A minibinder for a bacterial TIR domain-containing protein

The target is a TIR domain-containing protein from Pseudomonadota, and the sequence used may be just one domain of it: MAESLFRIQTRTQFHEALLAAIEEAAYGGWPELRLCDGDYADWPLGDRRFVAALERWVTSRRRLVLLASTFDDVARRHARWVAWRKPWSHVVECRVNEEASELPCLLHAPGNLHLELVDRTTYRGTVSRERSDLVRGREIFDAVLQRSMPAFPATTAGL

The starting design is a minibinder with this sequence: MNVKEFKKQAAEIMKNNSDPEVAAEKILEKLKELKKSFEEAGISKEKFRKAAAPLKTDLVMGILNVAQKNGLPPASALKTFREGFEKIMQ

Predicted structure:
């Protein structure tokens, strides 16, 4: 019986699970990745390994969506990611949701994987392939997406 | 060896080894055996890659758990595993 759920209990586990999910997406040719977090300040977006995994994954037929409350920390802290996404503006969609008091912290790959922190301060969460978690994860993301607006344009002039 | 048997053996390796580096090395040896079994059955490299790709996340999480349970830093074991996994997937 294959394991379909794993616990995250540390910051290192969170970062390595995120990286592993992107690497799996690249091997599997997953068409879509969805990210959500208030600010991505503690995400490894600018890490060389993370950007390299995204580069192996990305094609013109992929979609990457980032939801946040603000992109200020992405712009300031994650320069490698910002530079990487510029040629991929038709693949990468950044959106802001200012209505929710607190955004969920998650990576969701429709039909493939759902990674989520339940407690951001202790880095407690899960990585799941269970169908119920995939359905719930899609619904959580869609609810936040519904009240979001386009943000953080890729163009230098539109910063 | 097939993917189901590999998963069982990997789970036993994770359970029976307190050093995450040793666990990673043994996992890589078993993954090489799985690849050889696919080759001997005439299964293409691309089919092996598709069968093995889901294993990477699960094995990374397993190595992280070994390190955490035993109070050891995971970085060396993860580097060993990721580098070896990439070579096997080529």
């Amino acid at each position: 019986m294959a394991e379909s759920l794993f616990r995250i209990q540390t910051r290192t586990q969170f970062h390595e699970a995120l990286l592993a999910a992107i690497e799996e997406a690249a091997y599997g040719g997953w068409p879509e990745l969805r990210l959500c977090d208030g600010d991505y300040a503690d995400w490894p977006l600018g890490d060389r390994r993370f950007v390299a995994a995204l580069e192996r994954w990305v094609t013109s037929r992929r979609r990457l969506v980032l939801l946040a409350s603000t992109f200020d920390d992405v712009a300031r802290r994650h320069a490698r990611w910002v530079a990487w996404r510029k040629p991929w503006s038709h693949v990468v969609e950044c959106r802001v949701n200012e209505e929710a008091s607190e955004l969920p912290c998650l990576l969701h790959a429709p039909g493939n994987l759902h990674l989520e922190l339940v407690d951001r301060t202790t880095y407690r969460g899960t990585v799941s392939r269970e169908r119920s978690d995939l359905v719930r994860g899609r619904e959580i993301f869609d609810a936040v997406l519904q009240r979001s607006m386009p943000a953080f344009p890729a163009t230098t002039a539109g910063l | 060896m097939n993917v189901k048997e590999f998963k069982k053996q990997a789970a036993e390796i994770m359970k029976n080894n307190s050093d995450p580096e040793v666990a990673a090395e043994k996992i890589l040896e078993k993954l090489k055996e799985l690849k050889k079994s696919f080759e001997e059955a005439g299964i293409s490299k691309e089919k092996f890659r598709k069968a093995a790709a889901p294993l990477k996340t699960d094995l990374v999480m397993g190595i992280l758990n070994v390190a955490q349970k035993n109070g050891l830093p995971p970085a060396s074991a993860l580097k060993t595993f990721r580098e070896g996994f990439e070579k096997i997937m080529q």

Nothing here has been tested at the bench, so every structure and every change in binding is a computed prediction.

The first variant changes arginine 82 to tyrosine in the binder's fourth helix. Arg82 forms salt bridges with the target's Glu16 and Glu23, hydrogen-bonds to the Glu16 backbone and rests against Leu19, though it also lies near the like-charged target Arg49. Predicted affinity falls sharply, and the starting sequence remains the working design. The variant cannot be placed reliably on the target, probably because a neutral ring cannot stand in for a positive charge between glutamates.

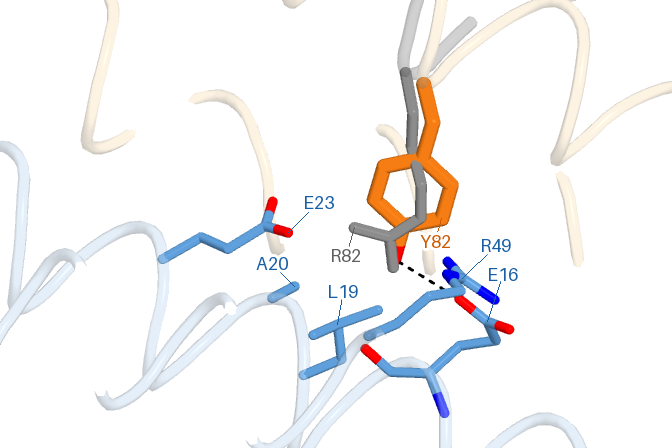
Arginine 82 to tyrosine, with the old side chain in gray, the new one in orange, and target residues Glu16, Leu19, Ala20, Glu23 and Arg49 in blue. In every panel, a dashed line is a polar contact in that particular model; the text counts only contacts that most of the models share.

In the third helix, valine 60 to lysine replaces a side chain that sits against the target's Ala20. This is expected to be a much weaker binder, and valine stays. No convincing bound arrangement emerges. Although target glutamates are nearby, the spot itself is nonpolar and likely too tight for a long, charged residue.

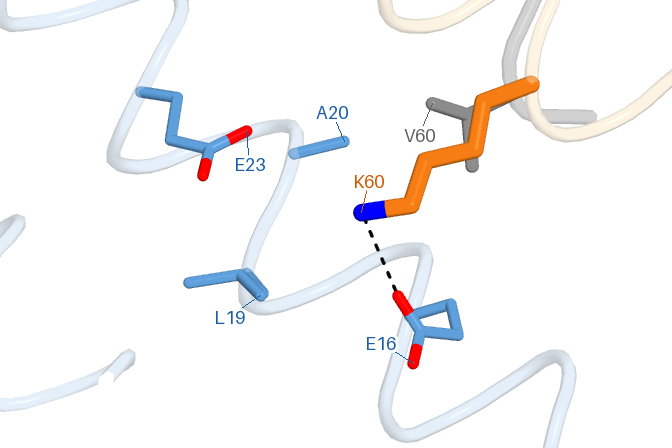
Valine 60 to lysine, shown with target Glu16, Leu19, Ala20 and Glu23.

Glutamate 86 to aspartate shortens a fourth-helix residue that hydrogen-bonds to the target's Tyr27. Predicted affinity is essentially unchanged, and the mutation is not kept. Aspartate makes the same bond, so either length of acid seems to serve.

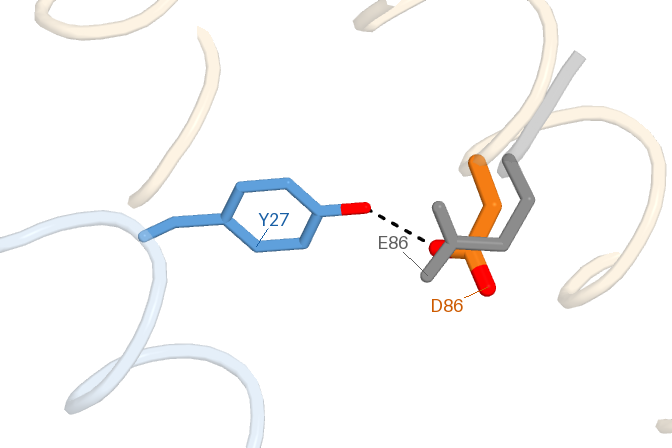
Glutamate 86 to aspartate, beside target Tyr27.

Lysine 7 to phenylalanine alters the first helix, where the lysine has no lasting contact with the target. The variant is predicted to bind far worse and is dropped. Phe7 does touch the target's Ala2, but that hardly explains the loss. Replacing a charged residue with a greasy ring may disturb the binder itself.

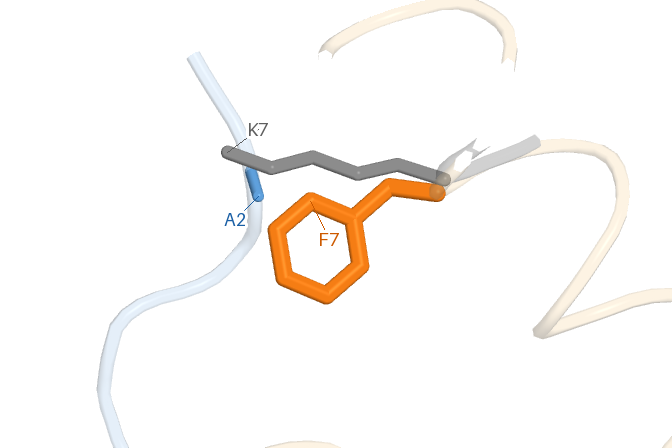
Lysine 7 to phenylalanine, near target Ala2.

Methionine 61 to phenylalanine acts on the third helix, where Met61 nestles among the target's Phe6, Ala17 and Val127. The mutation is expected to reduce affinity greatly, so methionine is retained. The ring keeps those partners and adds Ile8, but the binder's Val60 loses its contact with Ala20. A rigid side chain may fit this hydrophobic patch only by nudging the helix out of place.

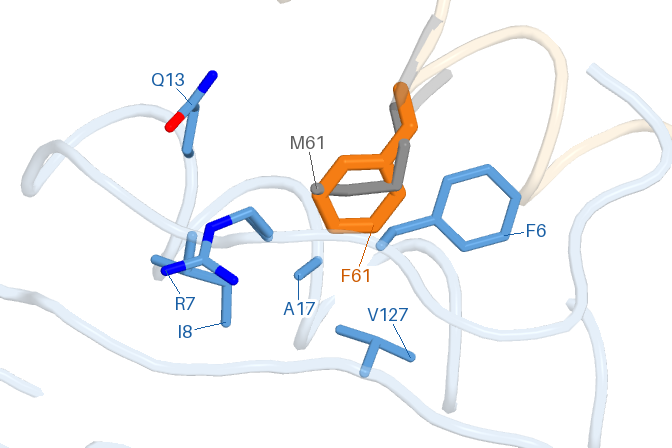
Methionine 61 to phenylalanine, among target Phe6, Arg7, Ile8, Gln13, Ala17 and Val127.

Methionine 61 to leucine puts a branched side chain into the same patch. Predicted affinity is much lower, and the working design is unchanged. Leucine still reaches the target's Phe6, Ala17 and Val127, while the binder's Asp58 comes away from Phe6. Hydrophobicity alone is apparently not enough, and the site may depend on methionine's slender, flexible shape.

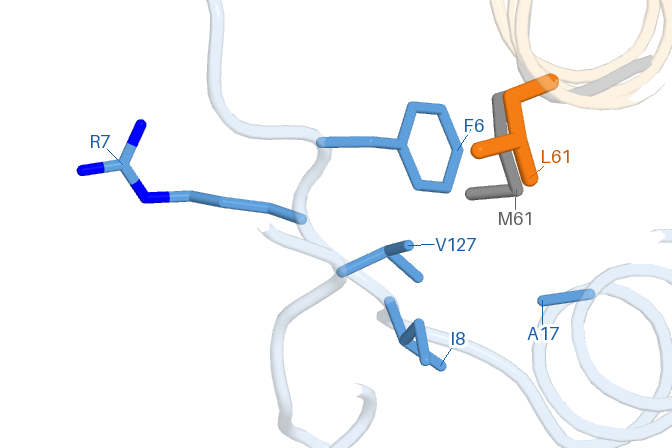
Methionine 61 to leucine, among target Phe6, Arg7, Ile8, Ala17 and Val127.

The binder's own Arg49, in the third helix, makes no consistent contact with the target. With arginine 49 to phenylalanine, predicted affinity falls, and the mutation is set aside. Phenylalanine finds no steady partner either, so the contacts leave this result unexplained.

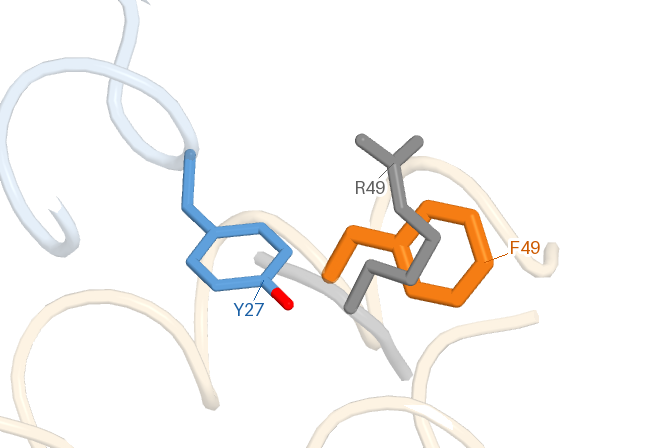
Arginine 49 to phenylalanine in the binder, with target Tyr27.

Methionine 61 to glutamate brings a charge to the position facing the target's Phe6, Ala17 and Val127. The variant is expected to be a far weaker binder and is not carried forward. Its position on the target is uncertain. Glutamate is unbranched like methionine, but burying a carboxylate among nonpolar groups probably costs too much. Taken together, the substitutions here suggest that both shape and nonpolar character matter.

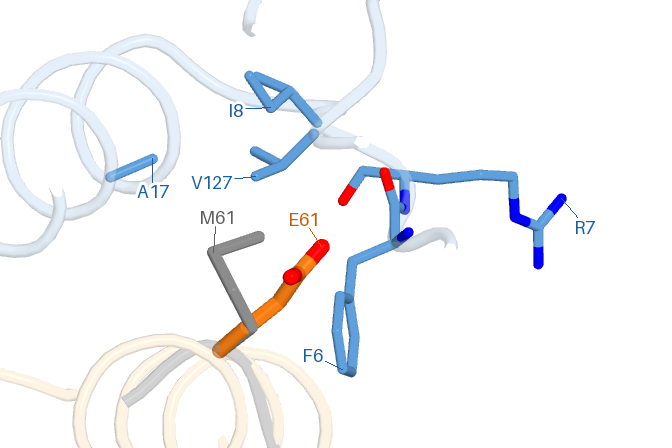
Methionine 61 to glutamate, laid onto the working design's pose, with target Phe6, Arg7, Ile8, Ala17 and Val127.

Further along the third helix, glutamine 68 to histidine replaces a residue that hydrogen-bonds to the target's Gln13. Predicted affinity rises, and this variant becomes the working design. His68 gives up that bond and lies against Gln9, in a target loop. A hydrogen bond at the edge of an interface competes with water and is often worth little, so a flat, polar ring resting on the loop may be the better trade.

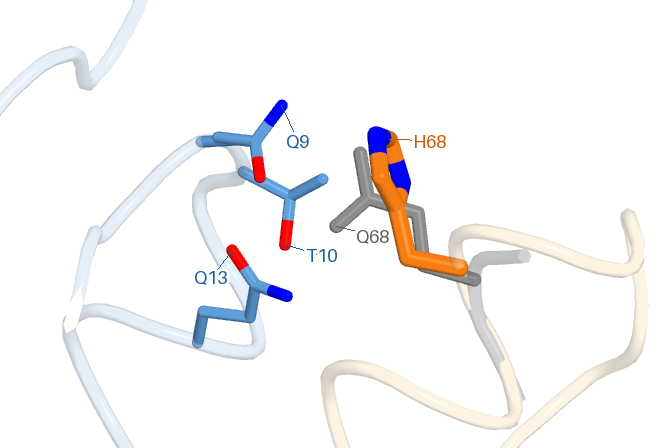
Glutamine 68 to histidine, with target Gln9, Thr10 and Gln13.

On that background, lysine 56 to phenylalanine changes a third-helix residue that lies along the target's Glu23 and forms a salt bridge with it. The variant is predicted to bind much better, and Phe56 joins His68 in the working design. The ring spreads across the target's Ala20, Glu23, Glu24 and Tyr27. The binder's Thr57 also gains a backbone hydrogen bond with Glu24, and Arg82 now packs against Glu23. Glutamates have nonpolar stems, and with the alanine and tyrosine these likely form a good seat for an aromatic ring. The lost salt bridge may matter little because Arg82 still pairs with Glu23.

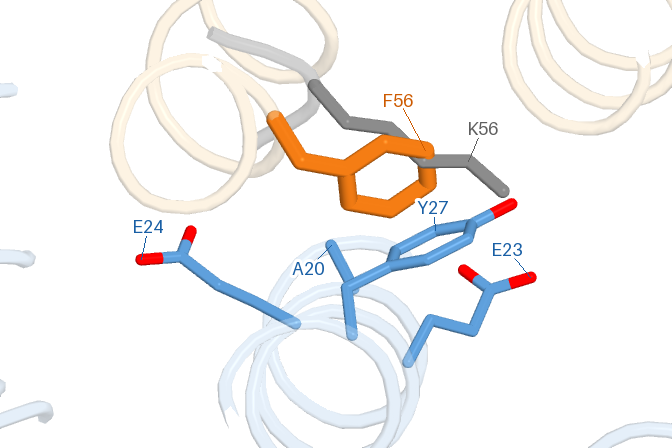
Lysine 56 to phenylalanine, against target Ala20, Glu23, Glu24 and Tyr27.

Lysine 47 to arginine swaps one positive residue for another at a third-helix position with no regular target partner. The variant is predicted to bind about as well as the working design, which keeps its lysine. Arginine also stays clear of the target, as might be expected of so conservative a change. A contact appears elsewhere, between the binder's Ala11 and the target's Met1, without evident benefit.

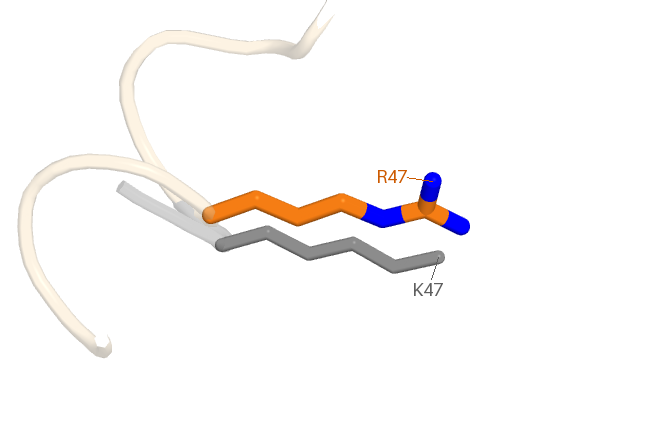
Lysine 47 to arginine, with no target residue close enough to be drawn.

Proline 54 to phenylalanine changes a third-helix residue whose backbone hydrogen-bonds to the target's Arg129. Predicted affinity holds level, and proline stays. The backbone bond survives and the ring reaches the target's Met1, but chain ends are often mobile, so that contact probably offers little.

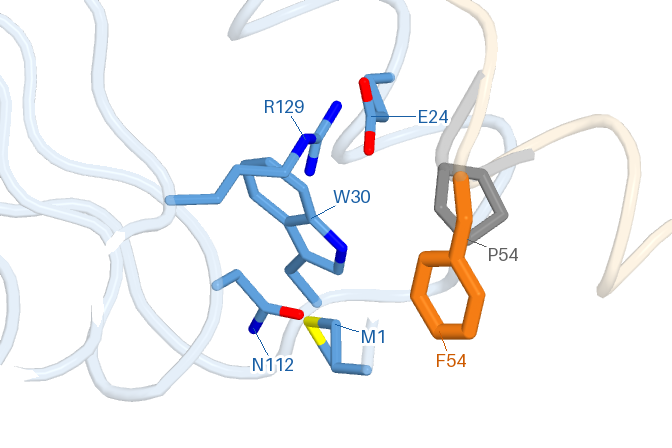
Proline 54 to phenylalanine, with target Met1, Glu24, Trp30, Asn112 and Arg129.

One helical turn away, aspartate 58 to glutamate lengthens a side chain that, in the working design, hydrogen-bonds to the target's Ser4, leans on Phe6 and forms a salt bridge with Arg129. The mutation is expected to leave affinity about where it was and is not adopted. Glu58 keeps only the Phe6 contact, which suggests that the polar interactions add little net stability.

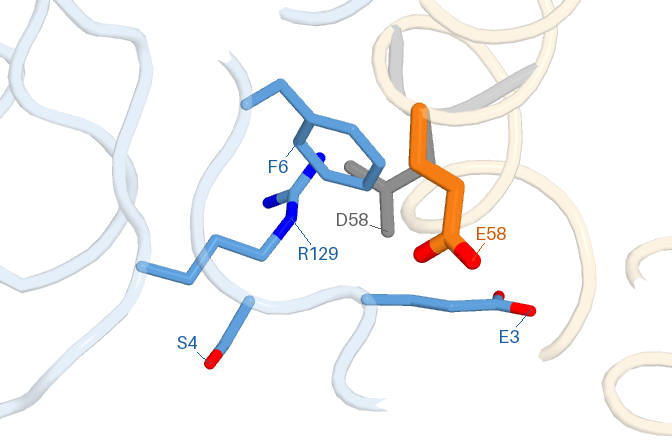
Aspartate 58 to glutamate, with target Glu3, Ser4, Phe6 and Arg129.

Aspartate 58 to phenylalanine removes the charge from that same position beside the target's Ser4, Phe6 and Arg129. Predicted affinity barely moves, so aspartate remains. The ring lies broadly over the target, from Glu3 through Phe6 and from Val127 through Arg129. Covering these largely polar surroundings may cost about as much in displaced water as it returns in packing. Contact with Phe6 is the feature shared by every residue tried here.

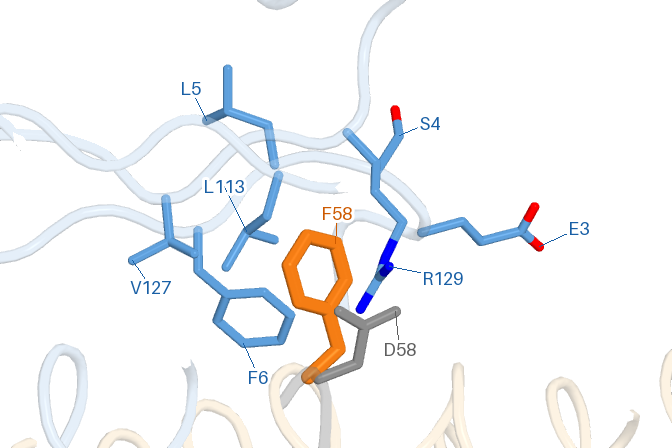
Aspartate 58 to phenylalanine, with target Glu3, Ser4, Leu5, Phe6, Leu113, Val127 and Arg129.

Next door, threonine 57 to glutamate replaces a small residue that presses on the target's Ala20 and hydrogen-bonds to both the Ala20 backbone and Glu24. Predicted affinity falls steeply, and threonine is kept. The modelling yields no dependable complex. Glutamate is probably too long for this close approach, and it would lose the hydroxyl while bringing a negative charge up against Glu24.

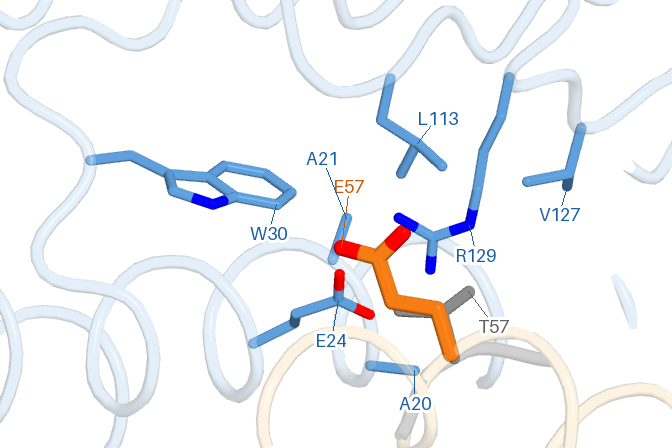
Threonine 57 to glutamate, laid onto the working design's pose, with target Ala20, Ala21, Glu24, Trp30, Leu113, Val127 and Arg129.

Proline 54 to arginine places a positive charge on the residue whose backbone bonds to the target's Arg129. Predicted affinity is neither clearly higher nor lower, and the working design stands. Arg54 preserves that bond and adds no other contact. As with phenylalanine, the likely explanation is that a main-chain interaction cares little which side chain is attached.

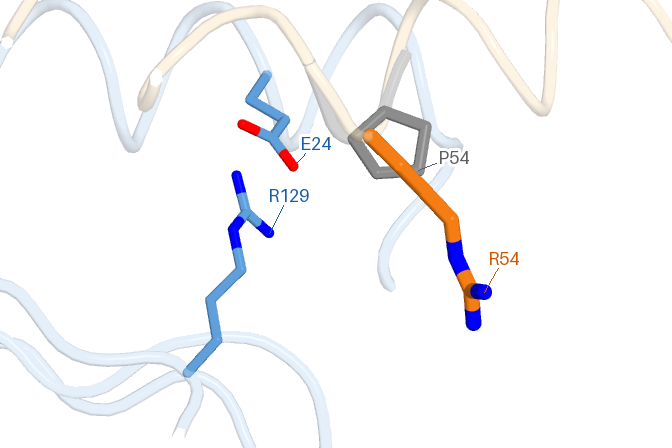
Proline 54 to arginine, with target Glu24 and Arg129.

The best design of the run carries glutamine 68 to histidine and lysine 56 to phenylalanine. It is expected to be a much stronger binder than the starting design, and its interface is modelled with confidence. Its sequence is: MNVKEFKKQAAEIMKNNSDPEVAAEKILEKLKELKKSFEEAGISKEKFRKAAAPLFTDLVMGILNVAHKNGLPPASALKTFREGFEKIMQ

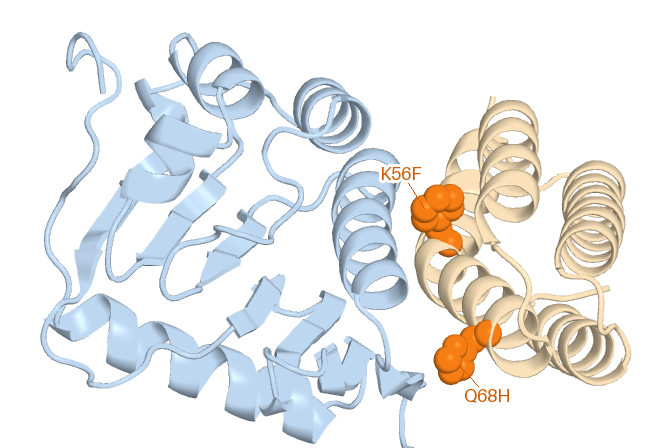
The final complex, with the target in pale blue, the binder in pale orange, and the side chains that differ from the start as orange spheres.

For this target, the predictions favor a binder that lays its third and fourth helices along the target helix bearing Glu16, Ala20, Glu23, Glu24 and Tyr27. Binder position 56 does best with an aromatic ring spanning Ala20 to Tyr27. Position 57 appears to need a small hydrogen-bonding residue, position 60 a compact nonpolar one, and position 82 a positive charge between the target's Glu16 and Glu23. At 61, facing the target's Phe6, Ala17 and Val127, methionine is preferred to every alternative tried. Histidine is favored over glutamine at 68, although its contact with Gln9 does not persist in the final model, which leaves the reason uncertain. The binder's Ala53, Phe85 and Met89 against Tyr27, Leu64 against Gln13 and Glu16, and Leu78 against Glu16 complete the interface but were not varied.

Binder positions 47, 54, 58 and 86 tolerate the changes tried without predicted gain, even where contacts are added. The predictions argue against long charged side chains at 57 and 60, against a ring, a branch or a charge at 61, against giving up the charge at 82, and against phenylalanine at 7 or 49, away from the core of the interface.